User: How can a small helical binder grip a site made largely of loops, where hydrophobic side chains lie among backbone polar groups and scattered charges? My target is a molecular chaperone from Microbacterium, possibly a single domain of it.

Target: MSVSLRVGPIAYPIGRADFVGSFFDTVTVRLEGGARGSRFPTLAGLYRDGELSPDAAELARVELADVERELRQHPPADVIWDIDKSDVSPPWGSDIADTITSLGDYFVTADGRQLIAVMDTALDASVRTGKPVRIV

Starting 72-residue minibinder: SREADRIIDELIAVPPSKARRLRRLARWIASEEGAPMEAIEVRQWFVYIGVNAEDPEVRPLYQRLRAAVAAR

In silico complex, binder last:
């Protein structure tokens, strides 16, 4: 089942639910010491609730910028595919394109865009339009 | 997934390094684990395996892989 971010009439394709989960699981494990939302509570709320209000979207953009910066300090091998199943790995394996150099650029959407950039675009759209961001 | 099997057989003309990575995708498409995969995800795979889907030598194969997934 594919998942998108939605802001009003505009949908931003992301990918499968396990792929979306992998991004948030990676943030939790690598940046939050396993305690989801301890450093990035607004962004965690998007995943937990499936929605952010426009007021929360601006805060989430600040958090996302910090997430991107810190993920760049981690090699692609640090990805967490499923926080609950440590032996599960990405379907494409570890022998991946040389252009993917860190967790900051690891997450690529189903249609080939940088996930973090797509998320930032959707959050910005929410702030500018006054409509919530939803995971659909 | 007979189409994915045919694609695997046709990879002989592709450079060995690219062929190996593309075979992994084709086998994933043919597998039970890959059954939920949607056609749009083929593009995502090409990014991760480092094969440019717009390369003229590869583009026909990319389109066939998308079609094989869509036809499932």
């Amino acid at each position: 089942m594919s998942v998108s971010l939605r802001v009003g009439p505009i949908a931003y394709p992301i990918g499968r639910a396990d792929f979306v989960g992998s991004f948030f699981d990676t943030v939790t494990v690598r940046l939050e010491g396993g305690a989801r939302g301890s450093r990035f509570p607004t962004l965690a709320g998007l995943y937990r609730d499936g929605e952010l209000s426009p007021d929360a979207a601006e805060l989430a953009r600040v958090e996302l910028a910090d997430v991107e910066r810190e993920l760049r300090q981690h090699p692609p091998a640090d990805v967490i595919w499923d926080i609950d199943k440590s032996d599960v790995s990405p379907p494409w394996g570890s022998d991946i394109a040389d252009t993917i150099t860190s967790l900051g650029d690891y997450f690529v959407t189903a249609d080939g865009r940088q996930l973090i950039a797509v998320m930032d675009t959707a959050l910005d759209a929410s702030v500018r339009t006054g409509k919530p961001v939803r995971i659909v | 997934s007979r189409e994915a099997d045919r694609i695997i057989d046709e990879l002989i003309a592709v450079p060995p390094s690219k062929a190996r990575r593309l075979r992994r995708l084709a086998r994933w498409i043919a597998s039970e684990e890959g059954a939920p995969m949607e056609a749009i995800e083929v593009r995502q795979w090409f990014v991760y395996i480092g094969v440019n889907a717009e390369d003229p030598e590869v583009r026909p194969l990319y389109q066939r892989l998308r079609a094989a997934v869509a036809a499932r």

Expert: It has to cover nonpolar surface while finding partners for the polar groups it buries. All structures and binding outcomes here are computed, not measured. Edits are to the binder, and each mutant is compared with the parent, the best design so far.

User: On helix 3, E41 rests against target R16, while Q44 touches target W92, T109 and A110 and hydrogen-bonds to the V108 backbone. Does E41S/Q44I gain or lose affinity?

Expert: It loses predicted affinity. S41 only grazes the target, and I44 keeps target W92 and A110 but loses the hydrogen bond. Neighboring binder contacts disappear too, and either edit could be responsible.

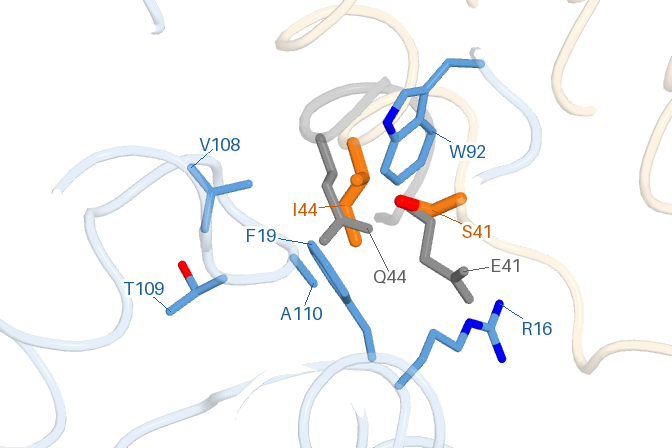
E41S/Q44I near target R16, W92, V108 and A110, with old side chains gray, new ones orange and target residues blue. Dashes in these pictures mark polar contacts in a single prediction; the text counts only contacts that most of the models share.

User: Y48, on helix 3, nestles among target W92, I96, I100, Y106 and V108, hydrogen-bonding to the backbone of the last two. Does Y48S hold on more tightly?

Expert: Seemingly not; its predicted grip loosens greatly. No reliable bound arrangement emerges, so its contacts are unknown. Serine is probably too small to fill the pocket.

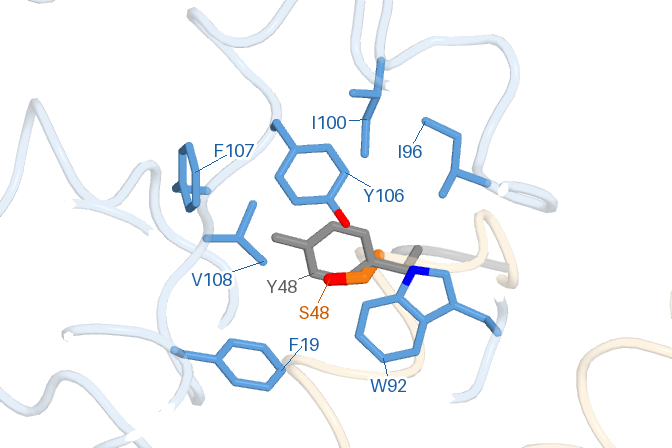
Y48S among target W92, I96, I100, Y106 and V108.

User: Would ordering Y48Q, in that same pocket, give me a better binder?

Expert: No, a worse one is predicted. Q48 touches target F19, W92 and V108 and still bonds to the Y106 backbone, but loses the V108 hydrogen bond and packing against I96, I100 and Y106. Glutamine apparently replaces only part of what tyrosine supplies.

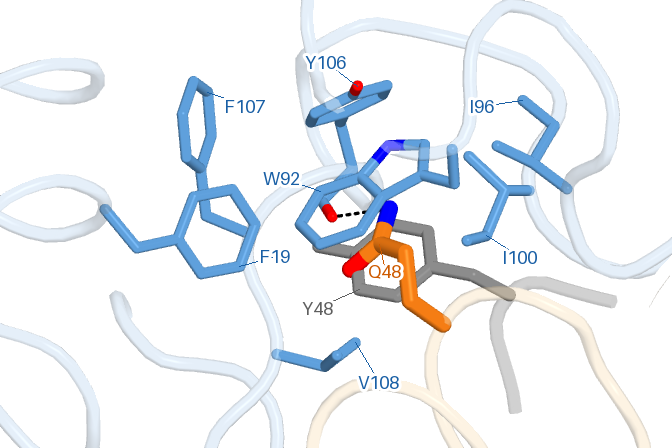
Y48Q among target F19, W92, Y106 and V108.

User: W28 on helix 2 lies against target P91, and the loop residue P36 bonds through its backbone to target R16. Should I expect W28Y/P36D to leave binding intact or change it?

Expert: Expect a change for the better, making this the parent. Y28 still meets target P91, while D36 only brushes target R16. A negative charge near arginine may help, but the contacts don't explain the gain, and neither edit can take sole credit.

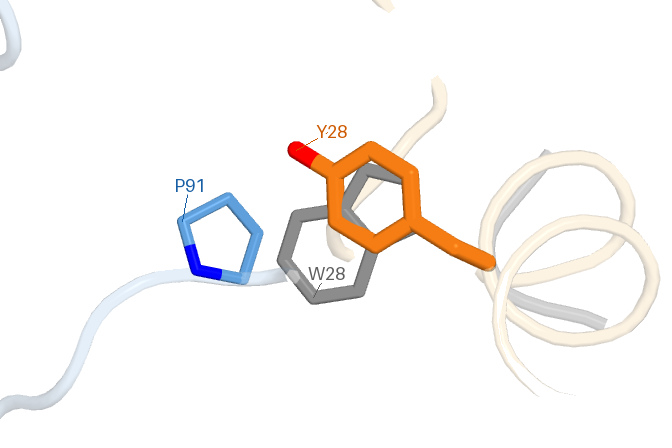
W28Y beside target P91.

User: A26, on helix 2, has no lasting contact with the target. Does A26R gain or lose affinity?

Expert: It gains predicted affinity and is carried forward. R26 makes no lasting contact either, but binder E41 gains a salt bridge to target R16. The effect is presumably indirect, perhaps through how the helices sit.

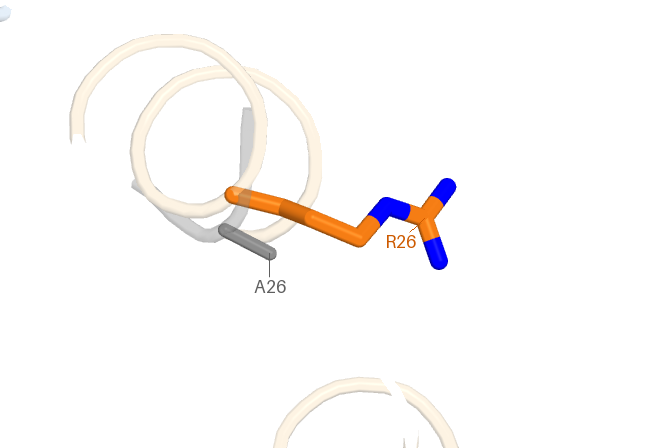
A26R, with no target residue close enough to draw.

User: E41 now has that salt bridge, and Q44 retains its bond to the target V108 backbone. Does E41S/Q44M hold on more tightly?

Expert: Seemingly not; its modelled grip loosens. S41 gives up the bridge, and M44 lies against target F19, W92, V108, T109 and A110 without the hydrogen bond. Extra nonpolar contact apparently cannot repay the combined polar losses.

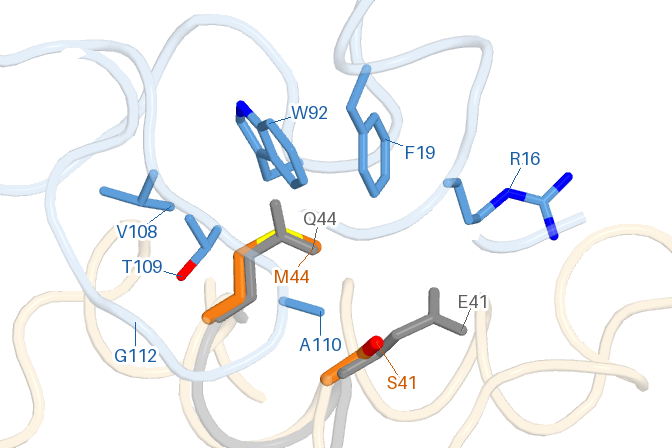
E41S/Q44M near target R16, F19, W92 and V108.

User: W45 on helix 3 covers target P91 and W92, and Y48 fills its pocket. Would W45M/Y48L give me a better binder?

Expert: No, a far worse one is predicted. M45 loses target P91, and L48 loses target I100, V108 and the hydrogen bond to Y106. New polar contacts from binder R21 and Y28 don't compensate, suggesting that one or both original rings matter greatly.

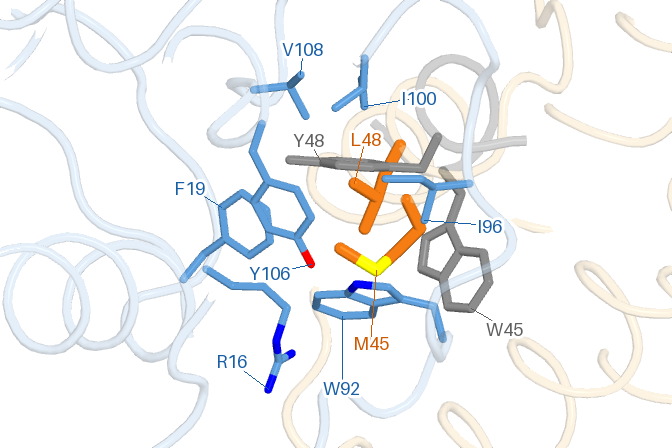
W45M/Y48L among target F19, W92, I96 and Y106.

User: N52 sits in a loop without a consistent target partner. Should I expect N52D to change binding?

Expert: Expect it to stay about the same, and the parent stands. D52 finds no partner either, which probably explains why its charge matters little.

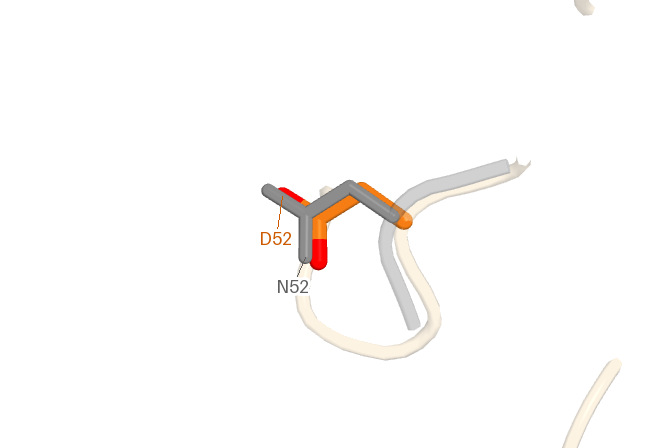
N52D, with no target residue close enough to draw.

User: On helix 2, R21 forms a salt bridge with target D95 and bonds to the D95 and I96 backbone. R24 bonds to the backbone of target P91 and W92. Does R21S/R24W gain or lose affinity?

Expert: It loses a great deal of predicted affinity. S21 hardly reaches target D95, and binder R20 loses its own bridge there. W24 lies against target W92 but bonds only to P91. Dismantling this polar network is the likely cost.

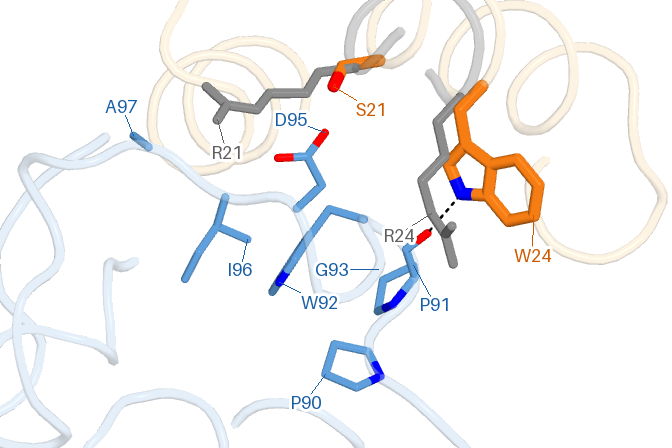
R21S/R24W along target P91, W92, D95 and I96.

User: Besides R21 pairing with target D95, the current parent has D36 bridging to target R16. Does R21M/D36A hold on more tightly?

Expert: Seemingly not; its computed grip loosens. M21 touches target W92, D95 and I96 without polar bonds, and target R16 loses its bridges to binder positions 36 and 41. Lost charge pairing at either site could explain it.

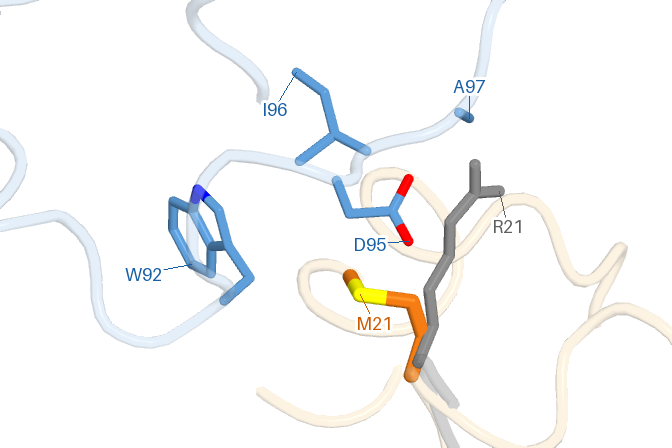
R21M beside target W92, D95 and I96.

User: The loop residue E38 hydrogen-bonds to target S2. Would ordering E38D give me a better binder?

Expert: No, an equivalent one is predicted, so E38 stays. The shorter aspartate scarcely reaches target S2, suggesting that this bond contributes little.

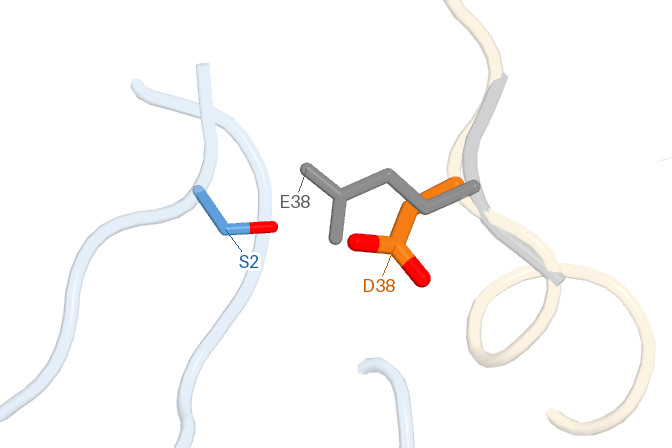
E38D beside target S2.

User: R24 lies against target W92 while making its backbone bonds, and M37, in a loop, grazes target R16. Should I expect R24Y/M37Y to leave binding intact?

Expert: Expect a change for the worse. Y24 keeps the packing but loses the hydrogen bonds, while Y37 still only grazes target R16. The lost bonds are the likelier cause, though the edits aren't separated.

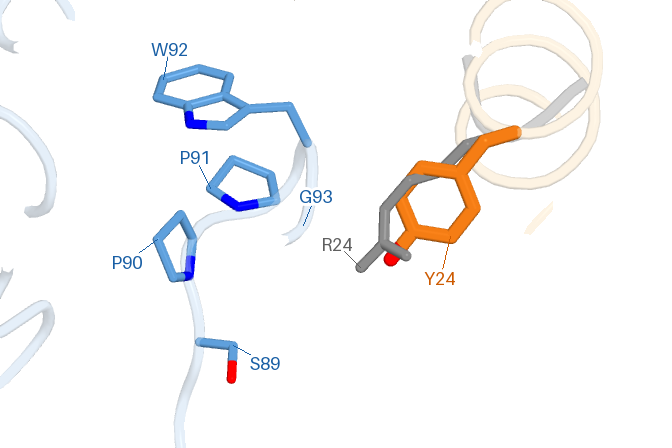
R24Y beside target P91 and W92.

User: R26 has no regular target partner, and D36 pairs with target R16. Does reverting both, R26A/D36P, gain or lose affinity?

Expert: It loses predicted affinity. P36 recovers its backbone bond to target R16, but the salt bridges from binder D36 and E41 vanish. That arginine seems better served by acidic partners.

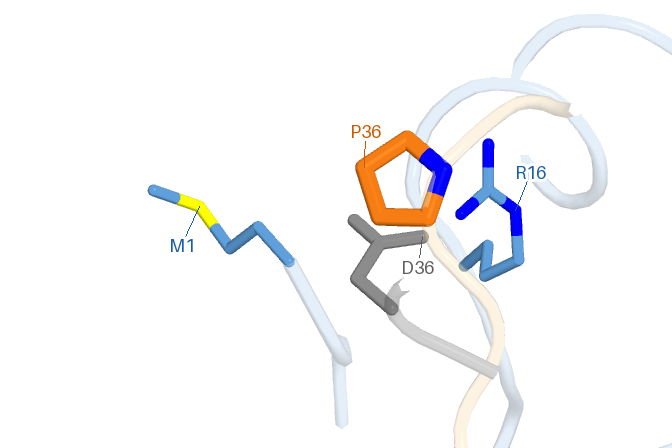
D36P near target M1 and R16.

User: R20, on helix 2, forms a salt bridge with target D95. Does R20K hold on more tightly?

Expert: Seemingly not; its predicted grip stays similar, and the parent is kept. K20 drops the bridge, perhaps at little cost because binder R21 still engages that aspartate.

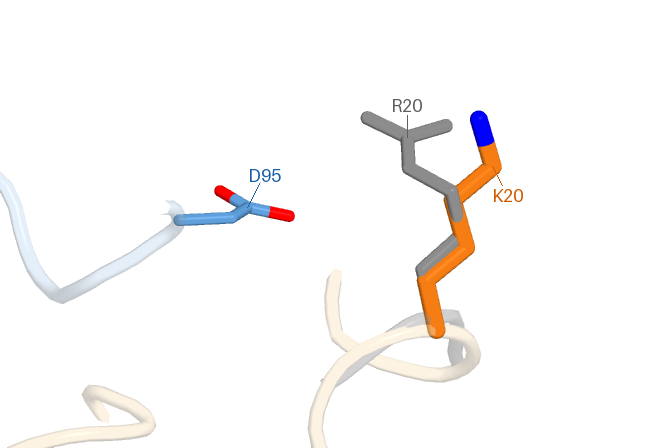
R20K near target D95.

User: Would E38P, replacing the glutamate that bonds to target S2, give me a better binder?

Expert: No, it is modelled as equivalent and isn't adopted. P38 only skims target S2 and R16. Binder D36 loses its bridge while E41 gains contact with target A110, so that bridge may be dispensable or compensated.

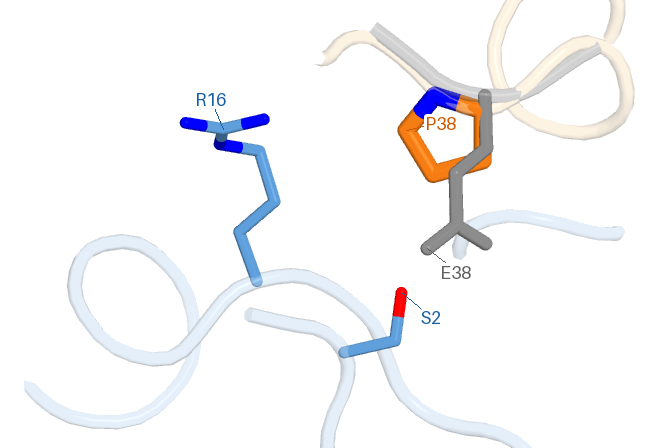
E38P near target S2 and R16.

User: R20 pairs with target D95, and I40 on helix 3 leans on target A110 and D111. Should I expect R20E/I40T to change binding?

Expert: Expect it to remain intact, with no new parent. E20 has no stable contact, and T40 just brushes target A110. Both original contacts appear peripheral.

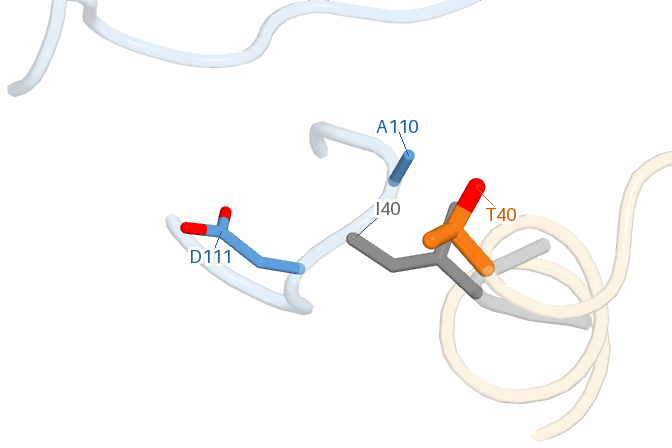
I40T beside target A110 and D111.

User: Which design comes out best, and what does this target want?

Expert: W28Y/P36D with A26R, which is predicted to bind far better than the start: SREADRIIDELIAVPPSKARRLRRLRRYIASEEGADMEAIEVRQWFVYIGVNAEDPEVRPLYQRLRAAVAAR

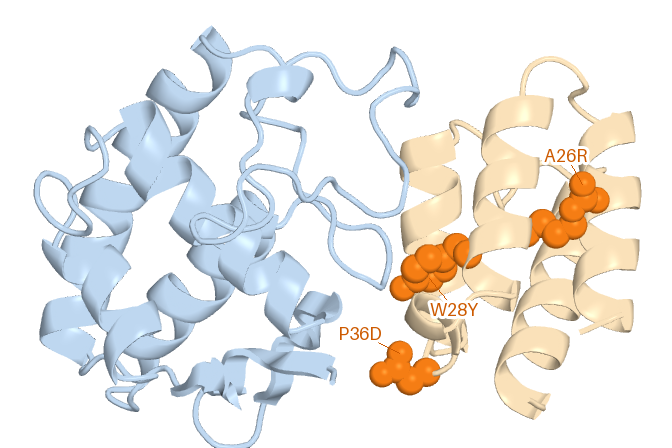
The final complex, with the target pale blue, the binder pale orange and the side chains from A26R/W28Y/P36D as orange spheres.

The predictions favor tyrosine at binder position 48, filling the pocket beside target W92 while hydrogen-bonding to its backbone rim. Paired edits also support, less directly, tryptophan at binder 45, glutamine at 44, and arginines at 21 and 24 along the target loop from P91 to I96. Around target R16 they favor acidic partners, especially binder E41, whose bridge appears with R26. Binder Y28 and D36 help as a pair, while positions 20, 38, 40 and 52 tolerate the changes tried.

Avoid shrinking the binder's aromatic side chains at 45 and 48, or trading its central hydrogen bonds and salt bridges for nonpolar contact alone.